Researcher: The target is the cystatin domain of rat histidine-rich glycoprotein, and the binder is an antibody Fv.

Target: NTKDSPVLVDSFEDSEPYRKLARKALDKYKAENGDFASFRVERAERVIRMRGGERTSYFIEFSVRNCSTQHFPRHPPVFGLCRVVLTYSTEASDLETPEYTDLICE

Starting design: VH: EVQLVQSGAEVKKPGASVKVSCKASGYGFGLYFMHWVRQAPGQGLEWIGGILPSRDIEVYRRKFQGRVTMTADTSTSTVYMELSSLRSEDTAVYYCARMSKREGLGVWGQGTLVTVSS VL: DVQVTQSPSSLSASVGDRVTITCRSSQSLTNSGGRSFLSWYLHKPGKAPQLLIYEGSNRASGVPDRFSGSGSGTDFTLTISSLQPEDFATYYCMQDRLIKITFGQGTKVEIK

Predicted complex (target, then binder):
Amino acid sequence: NTKDSPVLVDSFEDSEPYRKLARKALDKYKAENGDFASFRVERAERVIRMRGGERTSYFIEFSVRNCSTQHFPRHPPVFGLCRVVLTYSTEASDLETPEYTDLICE
Amino acid sequence: EVQLVQSGAEVKKPGASVKVSCKASGYGFGLYFMHWVRQAPGQGLEWIGGILPSRDIEVYRRKFQGRVTMTADTSTSTVYMELSSLRSEDTAVYYCARMSKREGLGVWGQGTLVTVSS
Amino acid sequence: DVQVTQSPSSLSASVGDRVTITCRSSQSLTNSGGRSFLSWYLHKPGKAPQLLIYEGSNRASGVPDRFSGSGSGTDFTLTISSLQPEDFATYYCMQDRLIKITFGQGTKVEIK
């Protein structure tokens, strides 16, 4: 956050708490846009926490799988990749209510 | 088509500052990290830092912490890199580059030569 | 911080030769799902660097199939199966596991 102090950067592996955050972000995106309606979160491929100043941000890059019933069992599922940035005040006590949620899917 | 166009060459004296711009087009500007990379004469590529413009999230190489500032102007889709307290070893070509697809720096600006001489 | 080291620093080769460049990292660049945060670049004087390989082994769009990447964990390799005149350049590996970037020191491929 501050330009004179280093931002602390931590990484985390795929785990249910981070997949849950990704699911919440994706569900909101689907409700607002209709895109990716059949896609579900597969893995949290990269989880980076950036802490500095009065903000904490989580950068979560996650894979999604198309769960359309149109796929025959022997046909491989279609995958995509999404990125979400969740921004919290440093005073936040949990990850339930970010100040900002910024999602992009490809 | 994704394009990054940088400001022109600069000549500076030691102790001054330089601000290089990188104007982006052809994509959703604020949601991709924009990185700055330089190459001094006879040297390899050196990462300086990166910015995610939508929330002004900045990460810098420790070597440059305190001397570099990255900013973004979403209304013009432009990222700026300002380097202060210039020394002769800061003479280099400075590139902006955007992450493309998953992890690659697939789109680069044309480069900006910054020359620091007495 | 993650360090990456390339080998060799330079090499001389002829058109048609097979060229191999290695990149070693101070910590694993591969996550538990098998995705690698390592890419390879070609750089010629006066031009911007060009992405060749991302995620360790995937060719970027428009990159000829003579370029291939392999490896995982801490050890990665770029191979040029049959060197062409336009391939004389400096090659760099790059890691971005924590969004922060580190380039290898470069490998200069020169005409013999």

What is the site like?

Modeller: It is mostly a face of beta strands, mixing hydrophobic and charged side chains. All structures and binding effects here are inferred by computation, not measured. Numbering is sequential along each chain, and binder residues are marked VH or VL.

Researcher: In the first round, VL Arg97 starts out salt-bridged to target Glu13, and VL Leu98 rests on target Ser11. How does VL R97L/L98T affect the favourability of binding?

Modeller: It is predicted to rise slightly, making this the incumbent, the design that further swaps build on. VL Leu97 gives up the bridge and hydrogen-bonds through its backbone to target Arg46, while VL Thr98 meets target Val9. The loop may sit better, but neither swap can be credited alone.

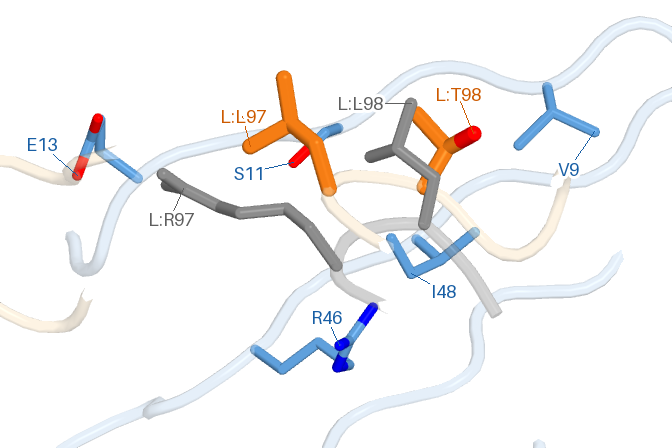
VL R97L/L98T, old side chains gray and new ones orange, with target Val9, Ser11, Glu13, Arg46 and Ile48 in blue. Each close-up shows one of several predicted models, with close polar atoms joined by dashes; some don't hold up in repeat predictions, and the text doesn't count them.

Researcher: VH Glu58 only grazes target Asn1 and Val7. Does VH E58R favour binding or disfavour it?

Modeller: Neither, the predictions suggest, so the incumbent stays. The arginine lies against target Thr2, probably too peripheral a contact to matter.

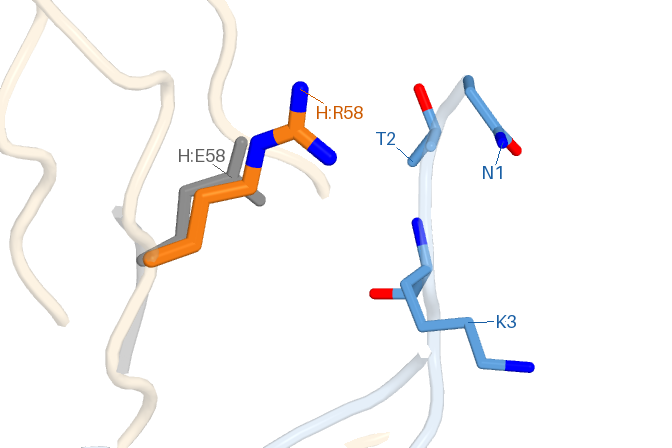
VH E58R with target Asn1, Thr2 and Lys3.

Researcher: VH Arg55 touches target Tyr100 and pairs with Asp102, while VH Arg102 leans on target Leu81. Would dropping VH R55K/R102H from the panel mean missing a better binder?

Modeller: No, it is predicted to bind about the same. The lysine keeps the salt bridge, hydrogen-bonds to target Tyr100 and reaches Val85, while the histidine merely brushes target Arg83. Small gains and losses may cancel.

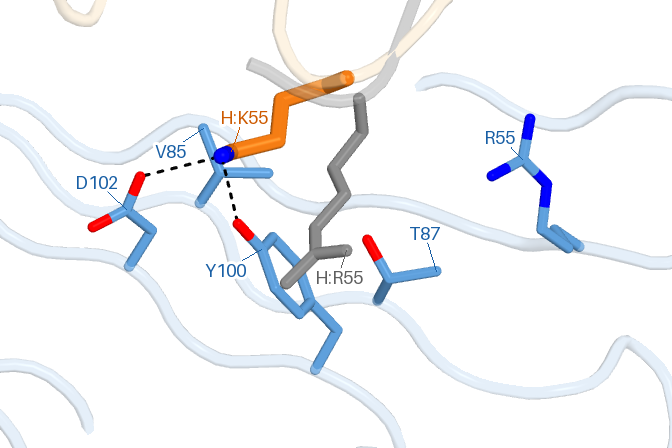
VH R55K with target Val85, Tyr100 and Asp102.

Researcher: VH Lys101, in CDR-H3, forms a salt bridge with target Glu106. Could VH K101L give a tighter hold?

Modeller: Yes, the modelled hold is tighter, and this becomes the incumbent. The leucine nestles against target Leu81, Cys82, Arg83, Ile104 and Glu106. A compact hydrophobic side chain probably suits this patch, where even charged residues offer nonpolar stems, well enough to repay the lost bridge.

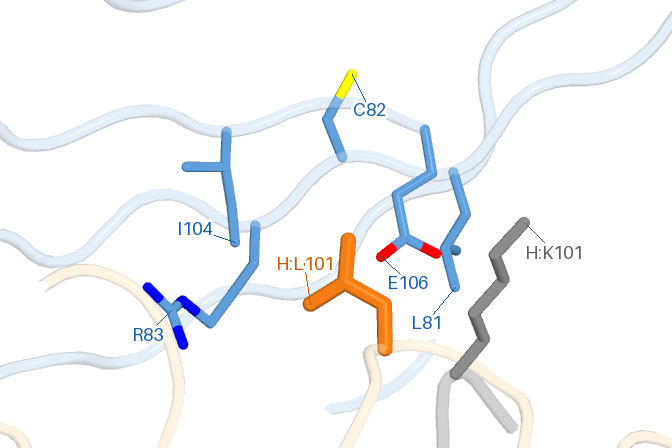
VH K101L with target Leu81, Cys82, Arg83, Ile104 and Glu106.

Researcher: Back to VH Arg55, on target Tyr100 and Asp102. In your view, does VH R55H make the binder stick better?

Modeller: No, predicted binding stays roughly where it is. The histidine lies against target Val85, Tyr100 and Thr101 and hydrogen-bonds to Thr87 and Asp102, which may compensate for the salt bridge.

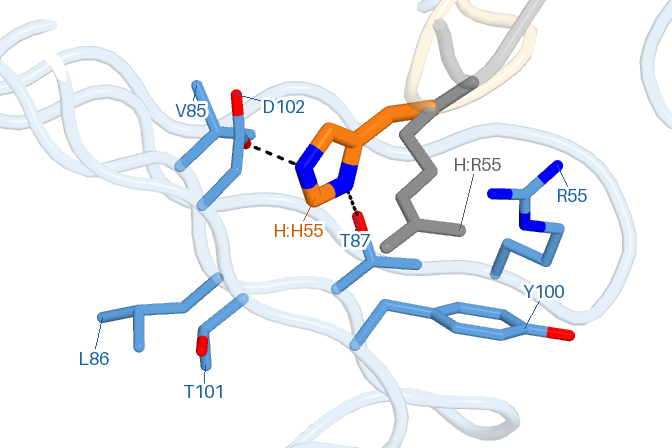
VH R55H with target Val85, Thr87, Tyr100, Thr101 and Asp102.

Researcher: VH Leu52 contacts target Phe59, and VH Arg102 contacts target Leu81. What does VH L52D/R102I do to the favourability of binding?

Modeller: It goes down in the predictions. The aspartate still meets target Phe59, and the isoleucine touches target Leu81 and Glu106. Putting a carboxylate against an aromatic ring is a plausible cost, though the round does not separate the swaps.

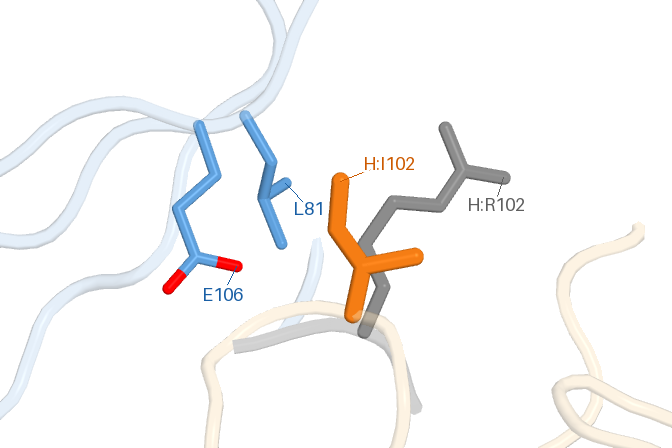
VH R102I with target Leu81 and Glu106.

Researcher: VL Leu97 has its backbone hydrogen bond to target Arg46. Is VL L97E favourable or unfavourable?

Modeller: Probably unfavourable, as computed. The glutamate loses that bond and only skims target Ser11, Arg46 and Ile48. A negative charge may be unwelcome at a position within reach of target Glu13.

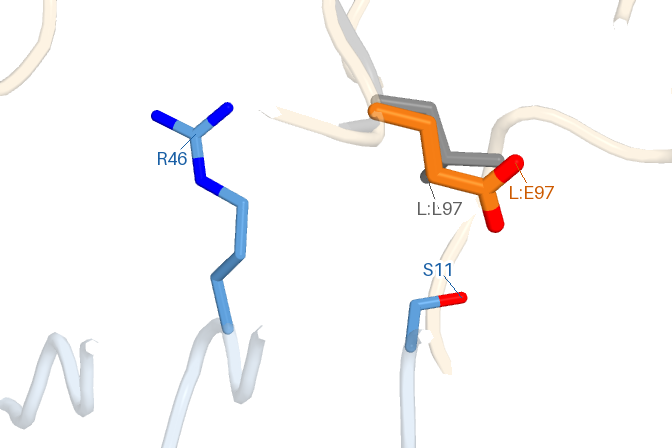
VL L97E with target Ser11 and Arg46.

Researcher: VH Arg55 bridges to target Asp102, and VH Ile57 covers target Met50 and Phe59. If I skip VH R55W/I57S, do I miss a better binder?

Modeller: No, skip it; predicted binding declines. The tryptophan shifts to target Met50, Ser57 and Phe59, leaving no salt bridge, and the new serine hardly reaches the target. Losing the isoleucine's hydrophobic cover may hurt, as may the tryptophan's bulk.

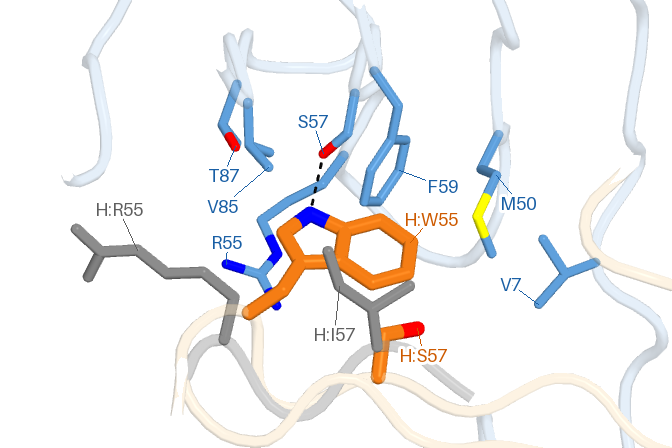
VH R55W/I57S with target Val7, Met50, Arg55, Ser57 and Phe59.

Researcher: VL Arg35 pairs with target Glu61 but also sits near the positive target Arg46. Could VL R35I tighten the hold?

Modeller: No, the modelled hold stays similar. The isoleucine rests on target Glu45. Removing an attraction and a repulsion together probably evens out.

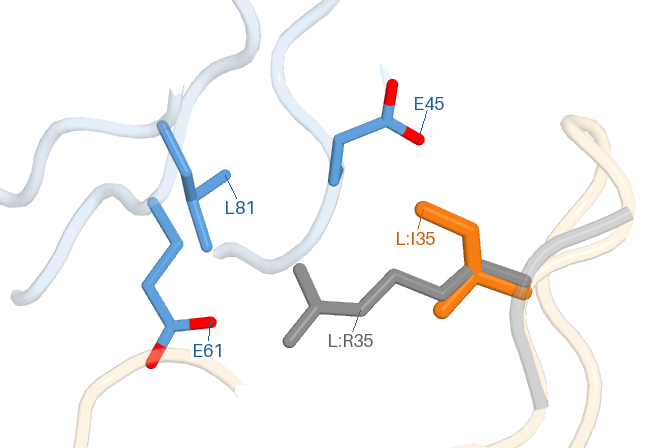
VL R35I with target Glu45, Glu61 and Leu81.

Researcher: VH Phe33 touches target Phe59, and VH Leu101 occupies the patch around target Leu81 and Ile104. Does VH F33W/L101Y make the binder stick better?

Modeller: No, it is expected to bind worse. The tryptophan touches target Met50 and Phe59, but the tyrosine turns to target Glu61 and Leu81, leaving the rest of the patch. It may be too large to fit there, though either swap could be responsible.

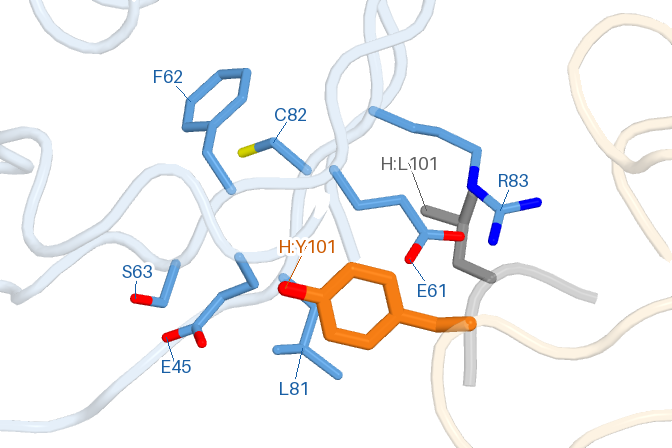
VH L101Y with target Glu61, Leu81, Cys82 and Arg83.

Researcher: VL Asn31 hydrogen-bonds to the backbone and side chain of target Glu45. How does VL N31R affect the favourability of binding?

Modeller: It is essentially unaffected in the predictions. The arginine bonds to target Ser11 and the Phe12 backbone and pairs with Glu13, while VL Asp96 loses its salt bridge to target Arg46. That looks like an even trade of polar contacts.

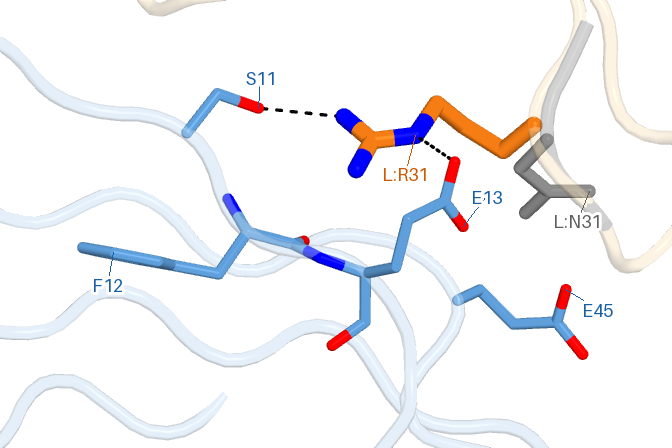
VL N31R with target Ser11, Phe12, Glu13 and Glu45.

Researcher: VH Leu31 touches target Ile104 and bonds through its backbone to Arg83, and VH Ile57 lies on target Met50 and Phe59. Does VH L31G/I57F favour binding or disfavour it?

Modeller: It is predicted to disfavour it. The glycine keeps only the backbone bond, while the phenylalanine retains both contacts and adds target Thr2. VH Arg55 also loses its salt bridge. Lost leucine packing, a floppier loop or crowding by the ring could each contribute.

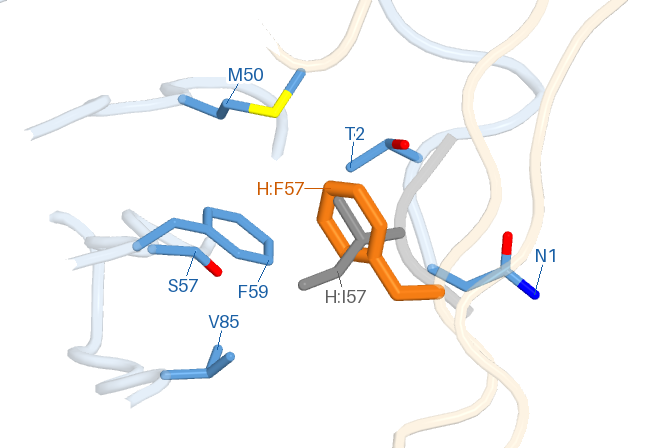
VH I57F with target Thr2, Met50 and Phe59.

Researcher: VH R55A removes the side chain that reaches target Tyr100 and Asp102. Would leaving it off the panel cost me a better binder?

Modeller: No, computed binding is about the same. The alanine touches target Val85, and VH Asp56 gains a salt bridge with the target's own Arg55. The bridge to target Asp102 appears dispensable, or at least replaceable.

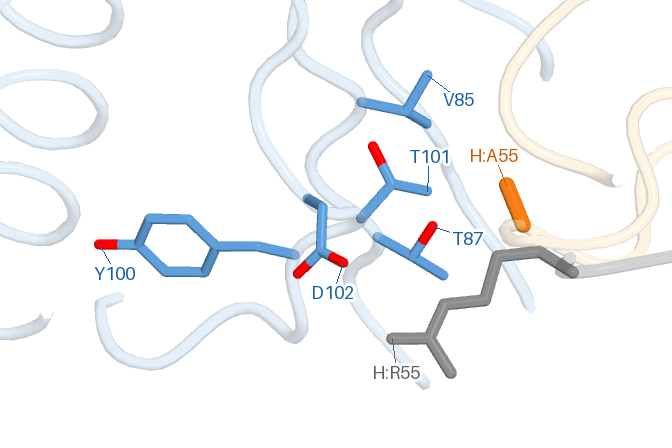
VH R55A with target Val85, Tyr100 and Asp102.

Researcher: VL Thr98 sits against target Val9. Could VL T98D give a firmer hold?

Modeller: No, the predicted hold is similar. The aspartate touches target Val9 and Ile48 without finding a charged partner. Perhaps its carboxylate stays exposed enough to cost little.

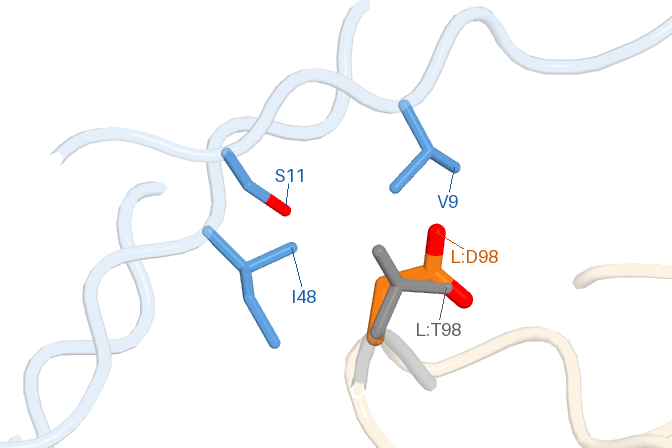
VL T98D with target Val9, Ser11 and Ile48.

Researcher: VH Tyr32 touches target Ile104 and hydrogen-bonds to Glu106, both part of the patch under VH Leu101. Does VH Y32N/L101K improve binding?

Modeller: No, modelled binding stays roughly level, so the incumbent keeps its leucine. The asparagine just grazes target Arg83, and the lysine pairs with target Glu106 again. Given the earlier gain from leucine, one might expect a loss. New packing by VH Leu31 on target Arg83, Val84 and Val85 may compensate, but the contacts do not settle it.

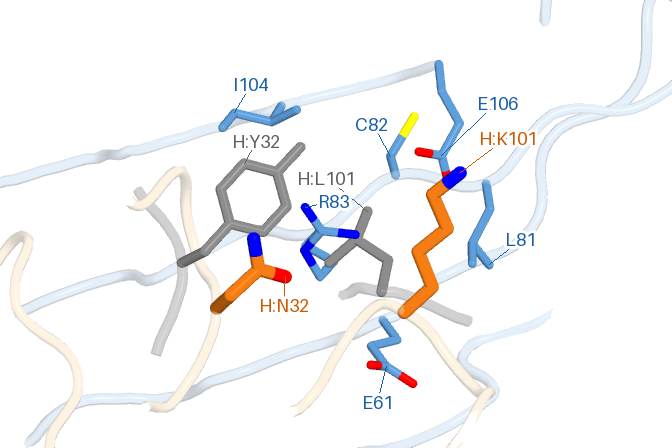
VH Y32N/L101K with target Leu81, Arg83, Ile104 and Glu106.

Researcher: VH Leu52, in CDR-H2, rests on target Phe59. What happens to the favourability of binding with VH L52Y?

Modeller: It goes up slightly in the predictions, giving a new incumbent. The tyrosine keeps target Phe59, extends to Val85 and hydrogen-bonds to Asp102. A ring with a polar tip seems suited to a hydrophobic surface with an acidic rim, which might also repel the aspartate tried here earlier.

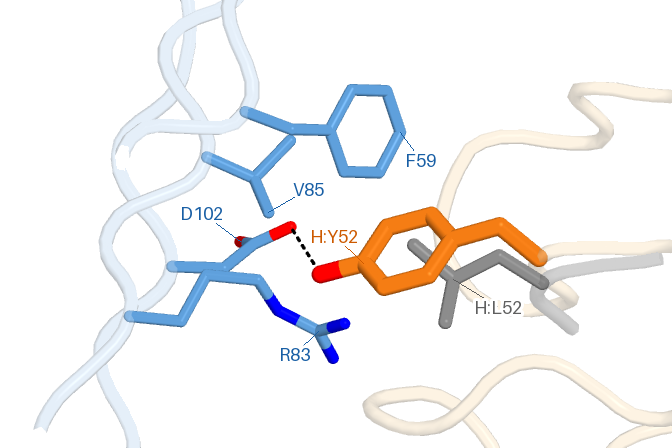
VH L52Y with target Phe59, Arg83, Val85 and Asp102.

Researcher: VH Phe33 now contacts target Met50 and Phe59. Does VH F33V help binding or hinder it?

Modeller: Neither, as modelled. The valine scarcely reaches target Phe59, but VH Ile57 picks up target Met50, so a neighbour may be covering for the ring.

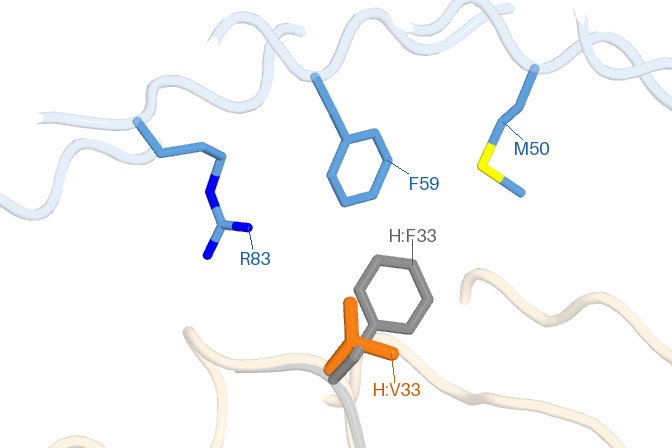
VH F33V with target Met50, Phe59 and Arg83.

Researcher: Neither VH Met99 nor VL Gly56 has a lasting contact with the target. Would I miss a better binder by dropping VH M99D/VL G56A?

Modeller: No, it is expected to bind about the same. The aspartate forms a salt bridge with target Arg83, and the alanine stays out of contact. The cost of stripping water from the new charge, or the loss of the bridge from VL Arg35 to target Glu61, may offset the gain.

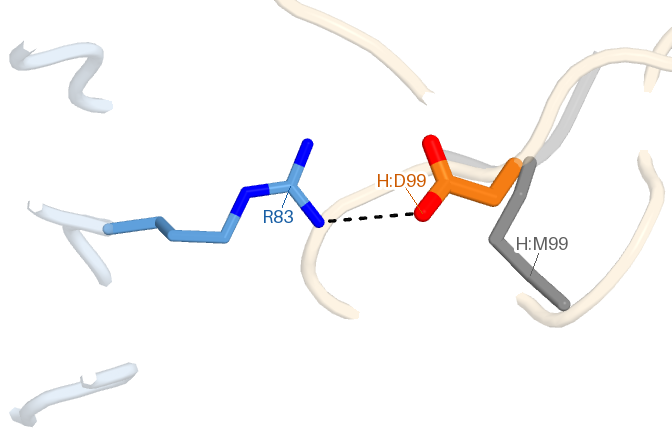
VH M99D with target Arg83.

Researcher: Take VH Phe33 again, on target Met50 and Phe59. Could VH F33A give a tighter hold?

Modeller: No, the computed hold stays similar. The alanine makes no consistent contact, and VH Ile57 again takes up target Met50. As with valine, the ring appears to be dispensable.

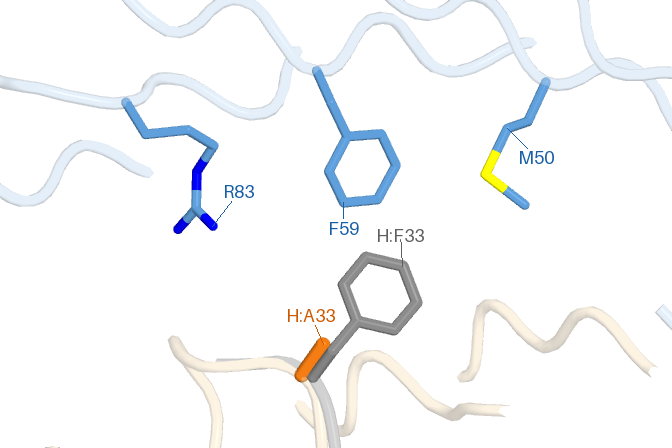
VH F33A with target Met50, Phe59 and Arg83.

Researcher: Which design comes out best overall?

Modeller: The incumbent carrying VH L52Y/K101L and VL R97L/L98T. It is predicted to bind far better than the starting design, and its interface is modelled with confidence.

Final design: VH: EVQLVQSGAEVKKPGASVKVSCKASGYGFGLYFMHWVRQAPGQGLEWIGGIYPSRDIEVYRRKFQGRVTMTADTSTSTVYMELSSLRSEDTAVYYCARMSLREGLGVWGQGTLVTVSS VL: DVQVTQSPSSLSASVGDRVTITCRSSQSLTNSGGRSFLSWYLHKPGKAPQLLIYEGSNRASGVPDRFSGSGSGTDFTLTISSLQPEDFATYYCMQDLTIKITFGQGTKVEIK

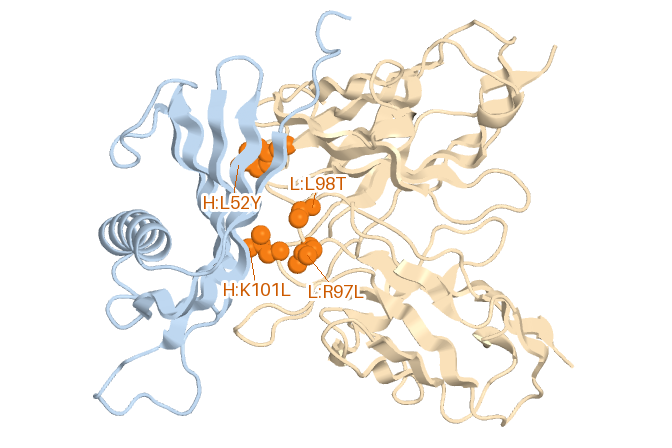
The whole final complex, target pale blue and binder pale orange, with side chains that differ from the start as orange spheres.

Researcher: So what does this target want from a binder?

Modeller: The predictions favour well-fitted packing on its strands. The clearest case is leucine at VH 101, on the patch around target Leu81 and Ile104, although lysine does about as well when paired with VH Y32N. Smaller gains come from tyrosine at VH 52, spanning target Phe59, Val85 and Asp102, and from leucine and threonine together at VL 97 and 98.

Around these, VH Leu31 and Tyr32 cover target Ile104, and VH Ile57 and VL Ile99 meet target Phe59. VL Phe37 and Asp96 engage target Arg46, though no swap tests those VL positions. VH 33 tolerates small side chains, and VH 55 accepts lysine, histidine or alanine. New salt bridges bring no clear predicted gain.

The predictions lean against glutamate at VL 97. They also caution against aspartate at VH 52, tyrosine at VH 101, glycine at VH 31, tryptophan at VH 55, and serine or phenylalanine at VH 57, though each of those appears only in a paired swap. Overall they favour uncharged side chains sized to the hydrophobic patches, with a polar tip where it can reach a partner at the rim.